The target is the ferredoxin subunit of a non-heme iron oxygenase from a Gemmatimonadota bacterium. Its binding site spans helix, strand and loop, with acidic side chains alongside aromatic and small nonpolar ones. The binder is a nanobody, numbered sequentially along its chain. Nothing here comes from a binding experiment: every structure and outcome is computed.

Target sequence: MRLWRSSEVSRSRAAGSQSSRVRVASADEIPPDTLRAVATDVGPVVLVNLDGDIYALEDRCSHQDYPLSAGEVEDGEVECAFHGARFDVCTGRATQLPAVVPVRTFPVEVQGGEVFIRLD

Starting nanobody: QVQLVESGGGLVQAGGSLRLSCAASGFNFEILKMAWYRQAPGKEREWVAAINLILDKTRYADSVKGRFTISRDNAKNTVYLQMNSLKPEDTAVYYCNVLTLLPSFGTEDYWGQGTQVTVSA

This is the structural model for those sequences.
Amino acid sequence: MRLWRSSEVSRSRAAGSQSSRVRVASADEIPPDTLRAVATDVGPVVLVNLDGDIYALEDRCSHQDYPLSAGEVEDGEVECAFHGARFDVCTGRATQLPAVVPVRTFPVEVQGGEVFIRLD
Amino acid sequence: QVQLVESGGGLVQAGGSLRLSCAASGFNFEILKMAWYRQAPGKEREWVAAINLILDKTRYADSVKGRFTISRDNAKNTVYLQMNSLKPEDTAVYYCNVLTLLPSFGTEDYWGQGTQVTVSA
Repeated sequence: MRLWRSSEVSRSRAAGSQSSRVRVASADEIPPDTLRAVATDVGPVVLVNLDGDIYALEDRCSHQDYPLSAGEVEDGEVECAFHGARFDVCTGRATQLPAVVPVRTFPVEVQGGEVFIRLD
Repeated sequence: QVQLVESGGGLVQAGGSLRLSCAASGFNFEILKMAWYRQAPGKEREWVAAINLILDKTRYADSVKGRFTISRDNAKNTVYLQMNSLKPEDTAVYYCNVLTLLPSFGTEDYWGQGTQVTVSA
């Protein structure tokens, strides 16, 4: 268990950036090792539950524009349903051909069972 | 019109079996995934099982593994949930969920009206 208080860093940077987050789902809506597409003002985002931790990626395979939410999660990677491209869930990096370009990721915060992401 | 018709629910004794069906009809769209959810009175809707129709992969909630099997019949555009060794805690309304691929490469979910499963002790 952590025993110290919040960092002094919060005094300058965190406040402004914290206000830009958007609530996109309840965490209960995303079972472990599944994917869920959500609509946002910047386009579709896929939420991925990897071992109880929620990640967010652009819901578009960088190889072709098919939605990643049509695929599956396996071994910490999302597999595109249509051409076998794979991406690291945590970083968005392309990990299997034909993908070579990463997909965008979004910072995620889970608070009170609600999933928030930052779109900027 | 897009239609999802669930059937196969009913009353059964503990230890018995039921087979649920979800028939998708009336559509010019590609179905990517089908899933079963359930909701017991006073509880949140919970995921039960899913099949990815493109990758041919199935997944199950821990509470139903080894007892339930999701399958499909491509000739009838229908997905089934075979439920064996039923327990009273399986009592719920079971809902079919379908994820489709739109021409825009977006996705859209559709939900059925639900079918009641009641398992008596």

Each variant is compared with the parent sequence, the best design so far. Swaps are always in the binder.

Q: Binder L99, in CDR3, only grazes target S69. What does L to W at position 99 do?

A: The variant is predicted to bind more weakly. The tryptophan packs on target A37, but its bulk may be hard to accommodate.

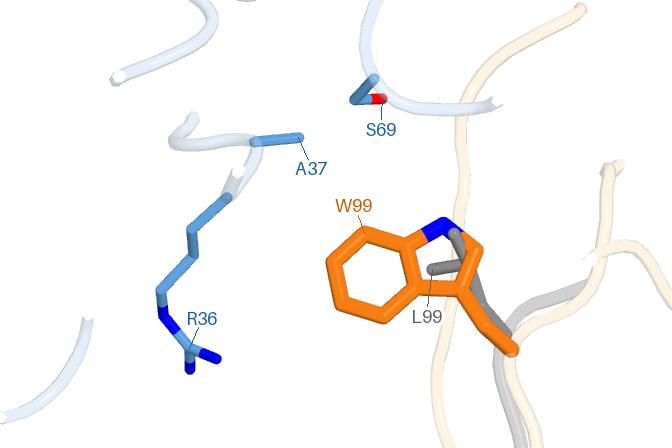
L to W at position 99 near target R36, A37 and S69, with the old side chain gray, the new one orange and the target blue. These views use one predicted model apiece and draw its polar contacts as dashes; the description keeps to bonds found in a majority of the models.

Q: Binder L32 (CDR1) packs on target A70 and F82, L55 (CDR2) on target G71, E72, E79 and A81, and L101 (CDR3) on target Y66 and P67. What follows from L to V at position 32, L to R at 55 and L to F at 101?

A: This variant is inferior by the score. The binder shifts, and its V32 only brushes the target. Binder F101 keeps the leucine's partners, while R55 forms a salt bridge with target E79 but leaves G71 and E72. Binder N52 also loses target E72, which may contribute, though no single swap can be blamed.

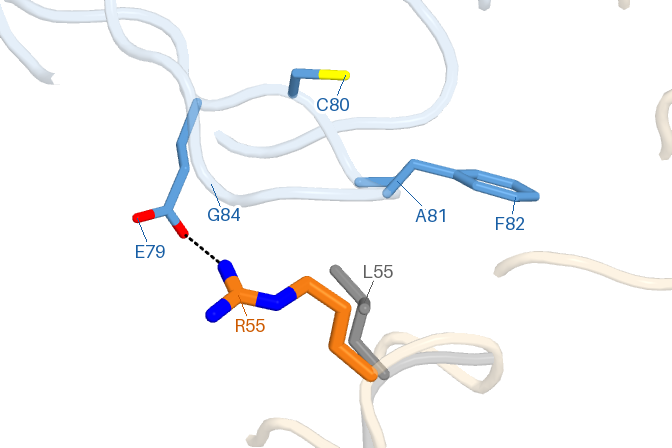
L to R at position 55 near target E79, A81 and F82, with the old binder laid onto the new pose.

Q: Binder R59 (CDR2) forms a salt bridge with target E72 and a hydrogen bond to the backbone of target V73. Binder T107 (CDR3) packs on target P67. How do R to Y at position 59 and T to S at 107 fare?

A: Predicted binding is far worse, and the binder cannot be placed reliably. Losing the positive charge beside target E72 is a plausible cause, but serine also lacks threonine's methyl group for packing.

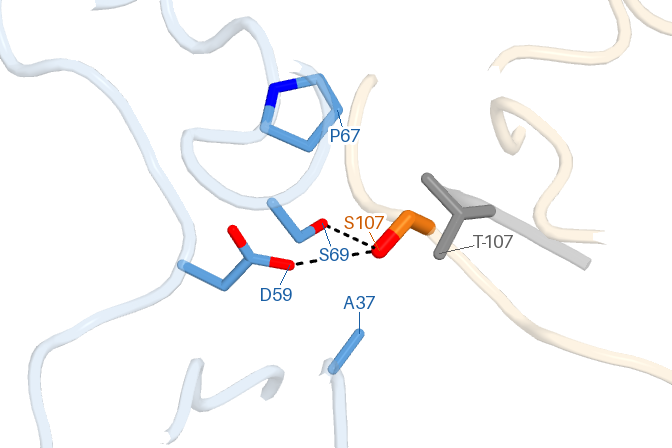
T to S at position 107 near target A37, D59, P67 and S69.

Q: Binder L32 lies against target A70 and F82. What about L to E at position 32?

A: The swap is predicted to destabilize the complex greatly, leaving no dependable binding arrangement. A carboxylate is probably costly to bury against these nonpolar side chains.

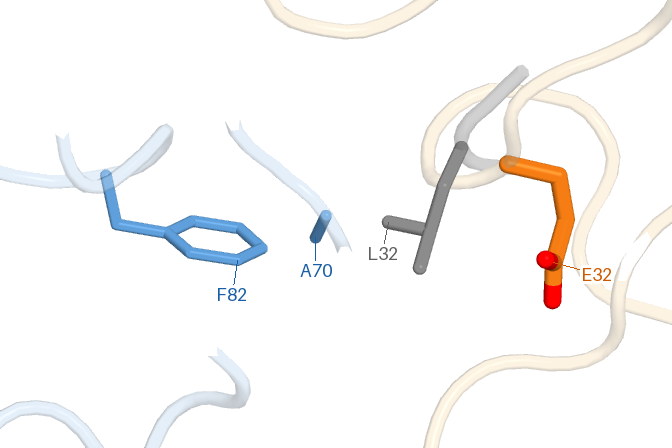
L to E at position 32 near target A70 and F82.

Q: At the same contact with target A70 and F82, what does L to M at position 32 do?

A: The variant is predicted to bind worse. Methionine keeps both partners, but the binder moves, bringing its E108 to target R5 and its W111 to target W4. The longer side chain may fit less comfortably, although the contacts alone do not explain the decline.

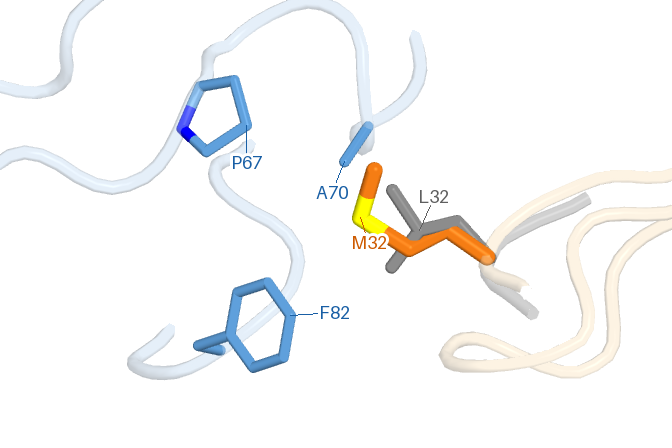
L to M at position 32 near target P67, A70 and F82.

Q: Binder K33 (CDR1) hydrogen-bonds to the backbone of target S69 and G71, packs on A70 and forms a salt bridge with E72. What happens with K to V at position 33?

A: Binding is predicted to be much weaker, with no trustworthy placement. Valine's side chain offers neither charge nor hydrogen bonds, so it likely removes a polar anchor.

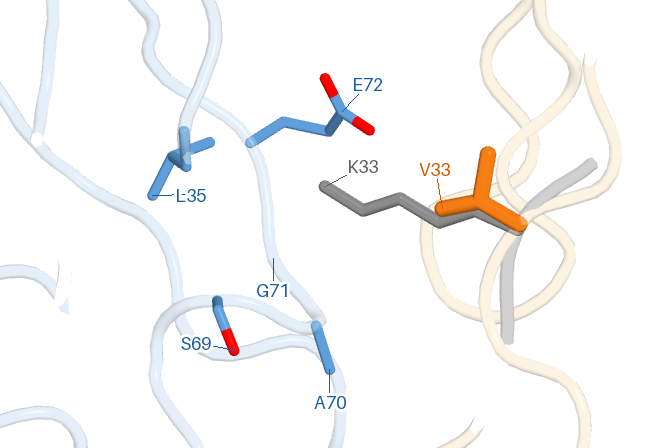
K to V at position 33 near target S69, A70, G71 and E72, with the variant laid onto the earlier design's pose.

Q: In CDR3, binder F105 packs on target D65 and Y66, while G106 has no lasting contact. What comes of F to M at position 105 and G to T at 106?

A: The pair is predicted to stabilize the complex, and this variant becomes the parent sequence. Binder M105 keeps target Y66, T106 packs on target P44, and T107 gains a hydrogen bond to target S69, though binder L32 leaves target F82. The loop may sit better, but the credit cannot be divided between the swaps.

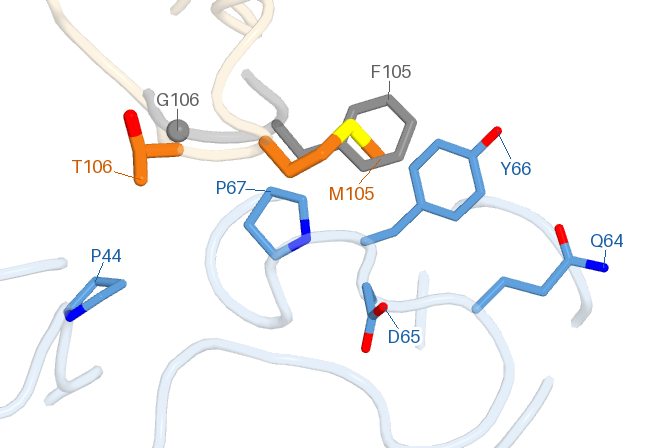
F to M at position 105 and G to T at 106 near target P44, D65 and Y66.

Q: Binder I54 (CDR2) packs on target A81, L55 on target G71, E72, E79 and A81, and M105 on target Y66. How do I to V at position 54, L to K at 55 and M to I at 105 compare?

A: They are predicted to bind worse. The binder shifts: its V54 hardly reaches target A81, K55 retains only that alanine, and I105 trades target Y66 for P44. New framework contacts with target E29 apparently cannot offset the thinner CDR2 packing and a lost salt bridge from binder K57 to target E79.

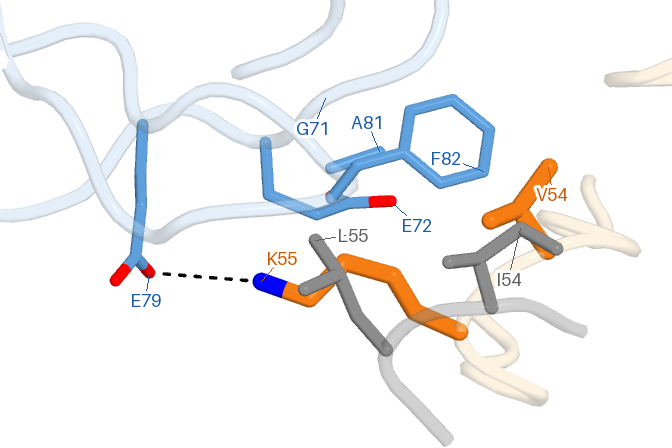
L to K at position 55 and I to V at 54 near target E72, E79 and A81.

Q: Binder K33 engages target S69 through E72, T106 packs on target P44, and T107 touches target P67 and hydrogen-bonds to S69. What results from K to R at position 33, T to Y at 106 and T to A at 107?

A: By the score, the variant is inferior. Binder R33 keeps the polar contacts but leaves target A70, and Y106 stays on target P44. Binder A107 still touches target P67 but has no hydroxyl for S69. Either loss could matter.

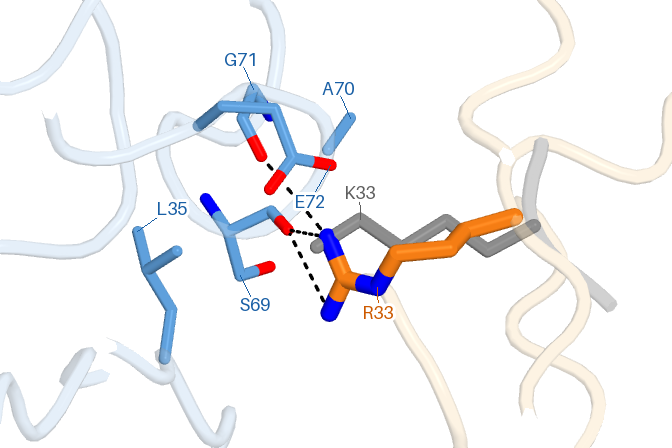
K to R at position 33 near target S69, A70, G71 and E72.

Q: Binder L32 now packs only on target A70. What does L to V at position 32 do alone?

A: The variant is predicted to bind more tightly and becomes the parent sequence. Valine keeps target A70, while binder I54 and L101 gain target F82, and binder T107 packs on target S69. A compact nonpolar side chain may let its neighbors settle closer, which also fits the methionine and glutamate results. The earlier variant containing this valine had other swaps and a different parent.

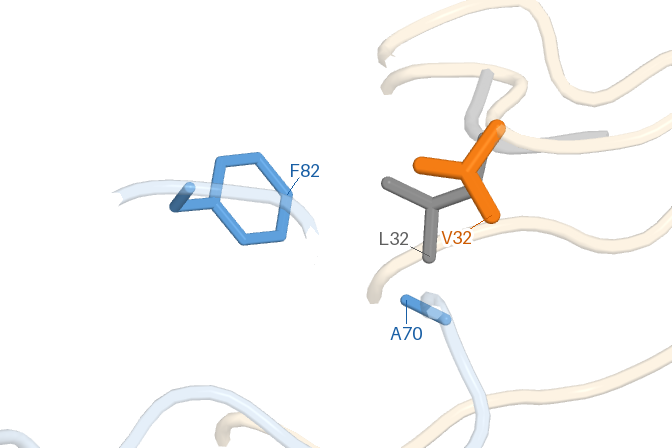
L to V at position 32 near target A70 and F82.

Q: Binder I54 packs on target A81 and F82, and L55 on target G71, E72, E79 and A81. What about I to P at position 54 with L to K at 55?

A: The complex is predicted to be greatly destabilized, and its arrangement is uncertain. Proline may distort CDR2, while lysine puts a charge where leucine supplied nonpolar packing.

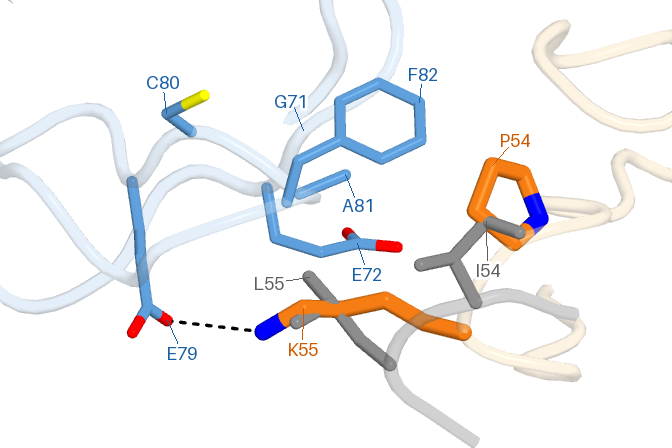
L to K at position 55 and I to P at 54 near target E72, E79, A81 and F82.

Q: Binder I54 touches target A81 and F82. Binder K57 (CDR2) forms salt bridges with target E74 and E79, close to the like-charged R86, and binder D109 (CDR3) pairs with target R36. What follows from I to L at position 54, K to L at 57 and D to G at 109?

A: Weaker binding is predicted. The binder moves, its L54 keeps only target F82, L57 packs on target E72, and G109 skims target E29. The vanished salt bridges are a likely cost.

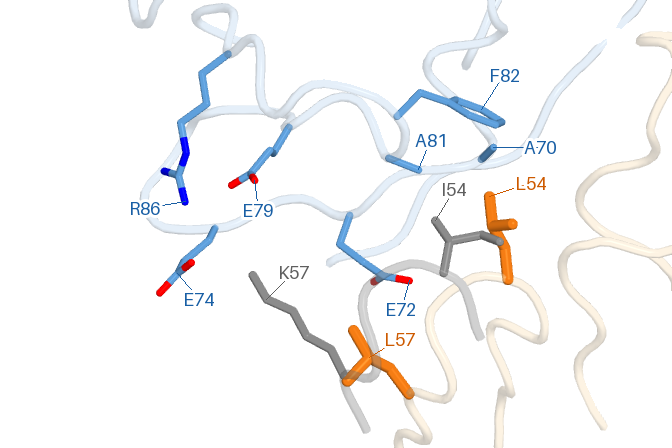
K to L at position 57 and I to L at 54 near target E72, E74, E79 and F82.

Q: Binder I54 rests on target A81 and F82, M105 on target Y66, and D109 pairs with target R36. How do I to Y at position 54, M to F at 105 and D to W at 109 fare?

A: The variant is far inferior by the score. All the aromatic residues keep the old partners, but W109 replaces a salt bridge with packing. Binder L101, T106 and T107 lose packing on target Y66, P44 and S69, respectively, suggesting that added bulk unseats CDR3.

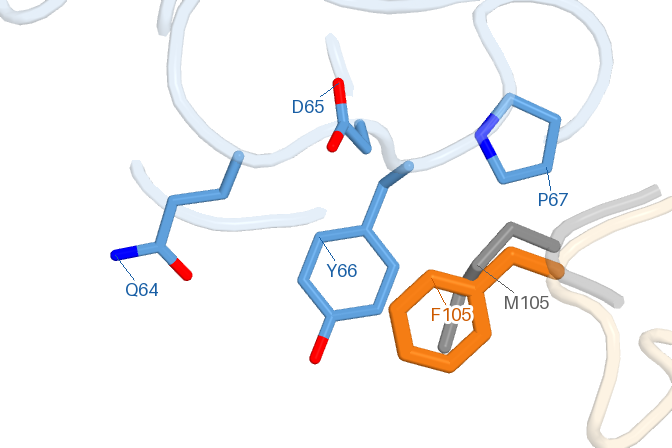
M to F at position 105 near target D65, Y66 and P67.

Q: In CDR1, binder N28 has no persistent contact and E30 grazes target F82. Binder K57 pairs with target E74 and E79. What comes of N to T at position 28, E to P at 30 and K to R at 57?

A: This variant is predicted to bind better and becomes the parent sequence. Binder T28 and P30 make no stable contacts, R57 keeps the salt bridges, and R59 adds packing on target E72. Binder V32 and K33 leave target A70, and K33 loses its bond to target S69. The contacts do not readily explain the gain, though proline might stiffen CDR1.

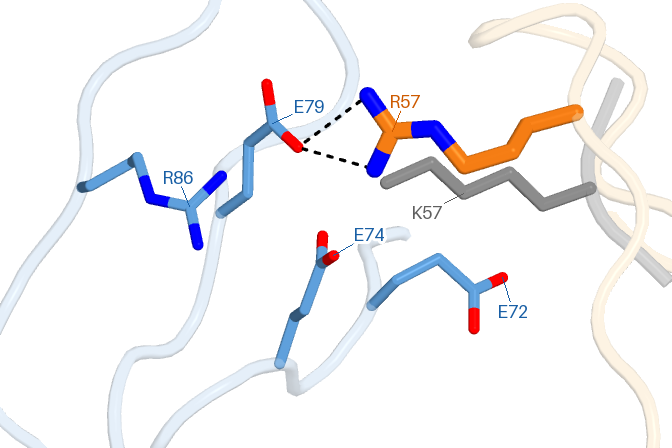
K to R at position 57 near target E72, E74, E79 and R86.

Q: Binder N52 (CDR2) hydrogen-bonds to the backbone of target A70, and both bonds to and packs on target E72. What does N to R at position 52 do?

A: It is predicted to destabilize the complex. Arginine packs on target G71 and E72 and forms a salt bridge with E79, but gives up the asparagine's hydrogen bonds. Binder I54 loses target A81, and L55 and R59 lose packing on target E72, so crowding seems likely.

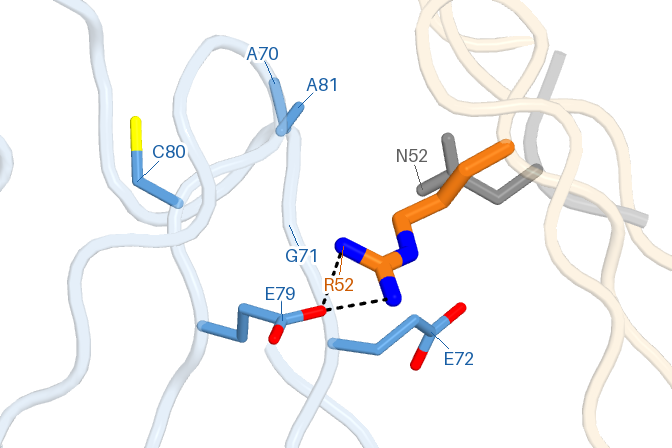
N to R at position 52 near target A70, G71, E72 and E79.

Q: Binder R57 pairs with target E74 and E79, and R59 with target E72 and the D33 backbone. Binder T107 packs on target P67, S69 and A70 and hydrogen-bonds to S69. What happens with R to P at position 57, R to H at 59 and T to I at 107?

A: The variant is predicted to bind far more weakly. In a shifted pose, binder P57 packs on target E72, H59 hydrogen-bonds to it, and I107 retains only target P67. The salt bridges from positions 57 and 59 disappear, as does that of binder K33, which probably explains much of the decline.

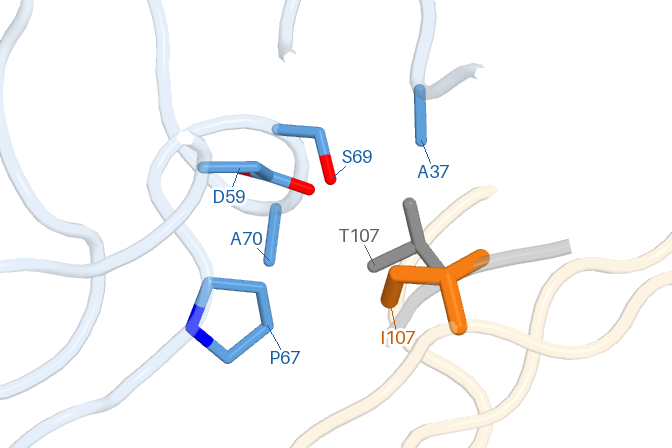
T to I at position 107 near target P67, S69 and A70.

The best design carries T28, P30, V32, R57, M105 and T106. It is far superior to the start by the score, and its interface is modelled with confidence.

Final nanobody: QVQLVESGGGLVQAGGSLRLSCAASGFTFPIVKMAWYRQAPGKEREWVAAINLILDRTRYADSVKGRFTISRDNAKNTVYLQMNSLKPEDTAVYYCNVLTLLPSMTTEDYWGQGTQVTVSA

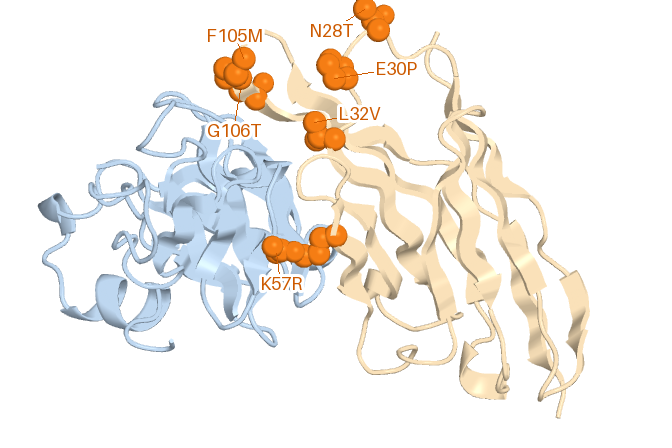
The final complex, with the target pale blue, the binder pale orange and side chains that differ from the start as orange spheres.

The predictions favor positive charge facing this target's acidic residues: binder K33 and R59 at target E72, and arginine or lysine at binder position 57 for target E74 and E79. Binder N52 suits target A70 and E72 as a short hydrogen-bonding residue, and binder D109 complements target R36.

Around these contacts, the predictions favor modest nonpolar side chains: valine at binder position 32, I54 and L55 over target A81, and L101 against target P67 and F82. Binder M105 and T106 cover target Y66 and P44, T107 supplies a hydroxyl for target S69, and framework Y37 and W47 pack on target T34.

They disfavor glutamate or methionine at binder position 32, valine at 33, arginine at 52 and tryptophan at 99. Charge at 55, proline in CDR2, and the removal of charge at 57, 59 or 109 also look unfavorable, though each appears only alongside other swaps.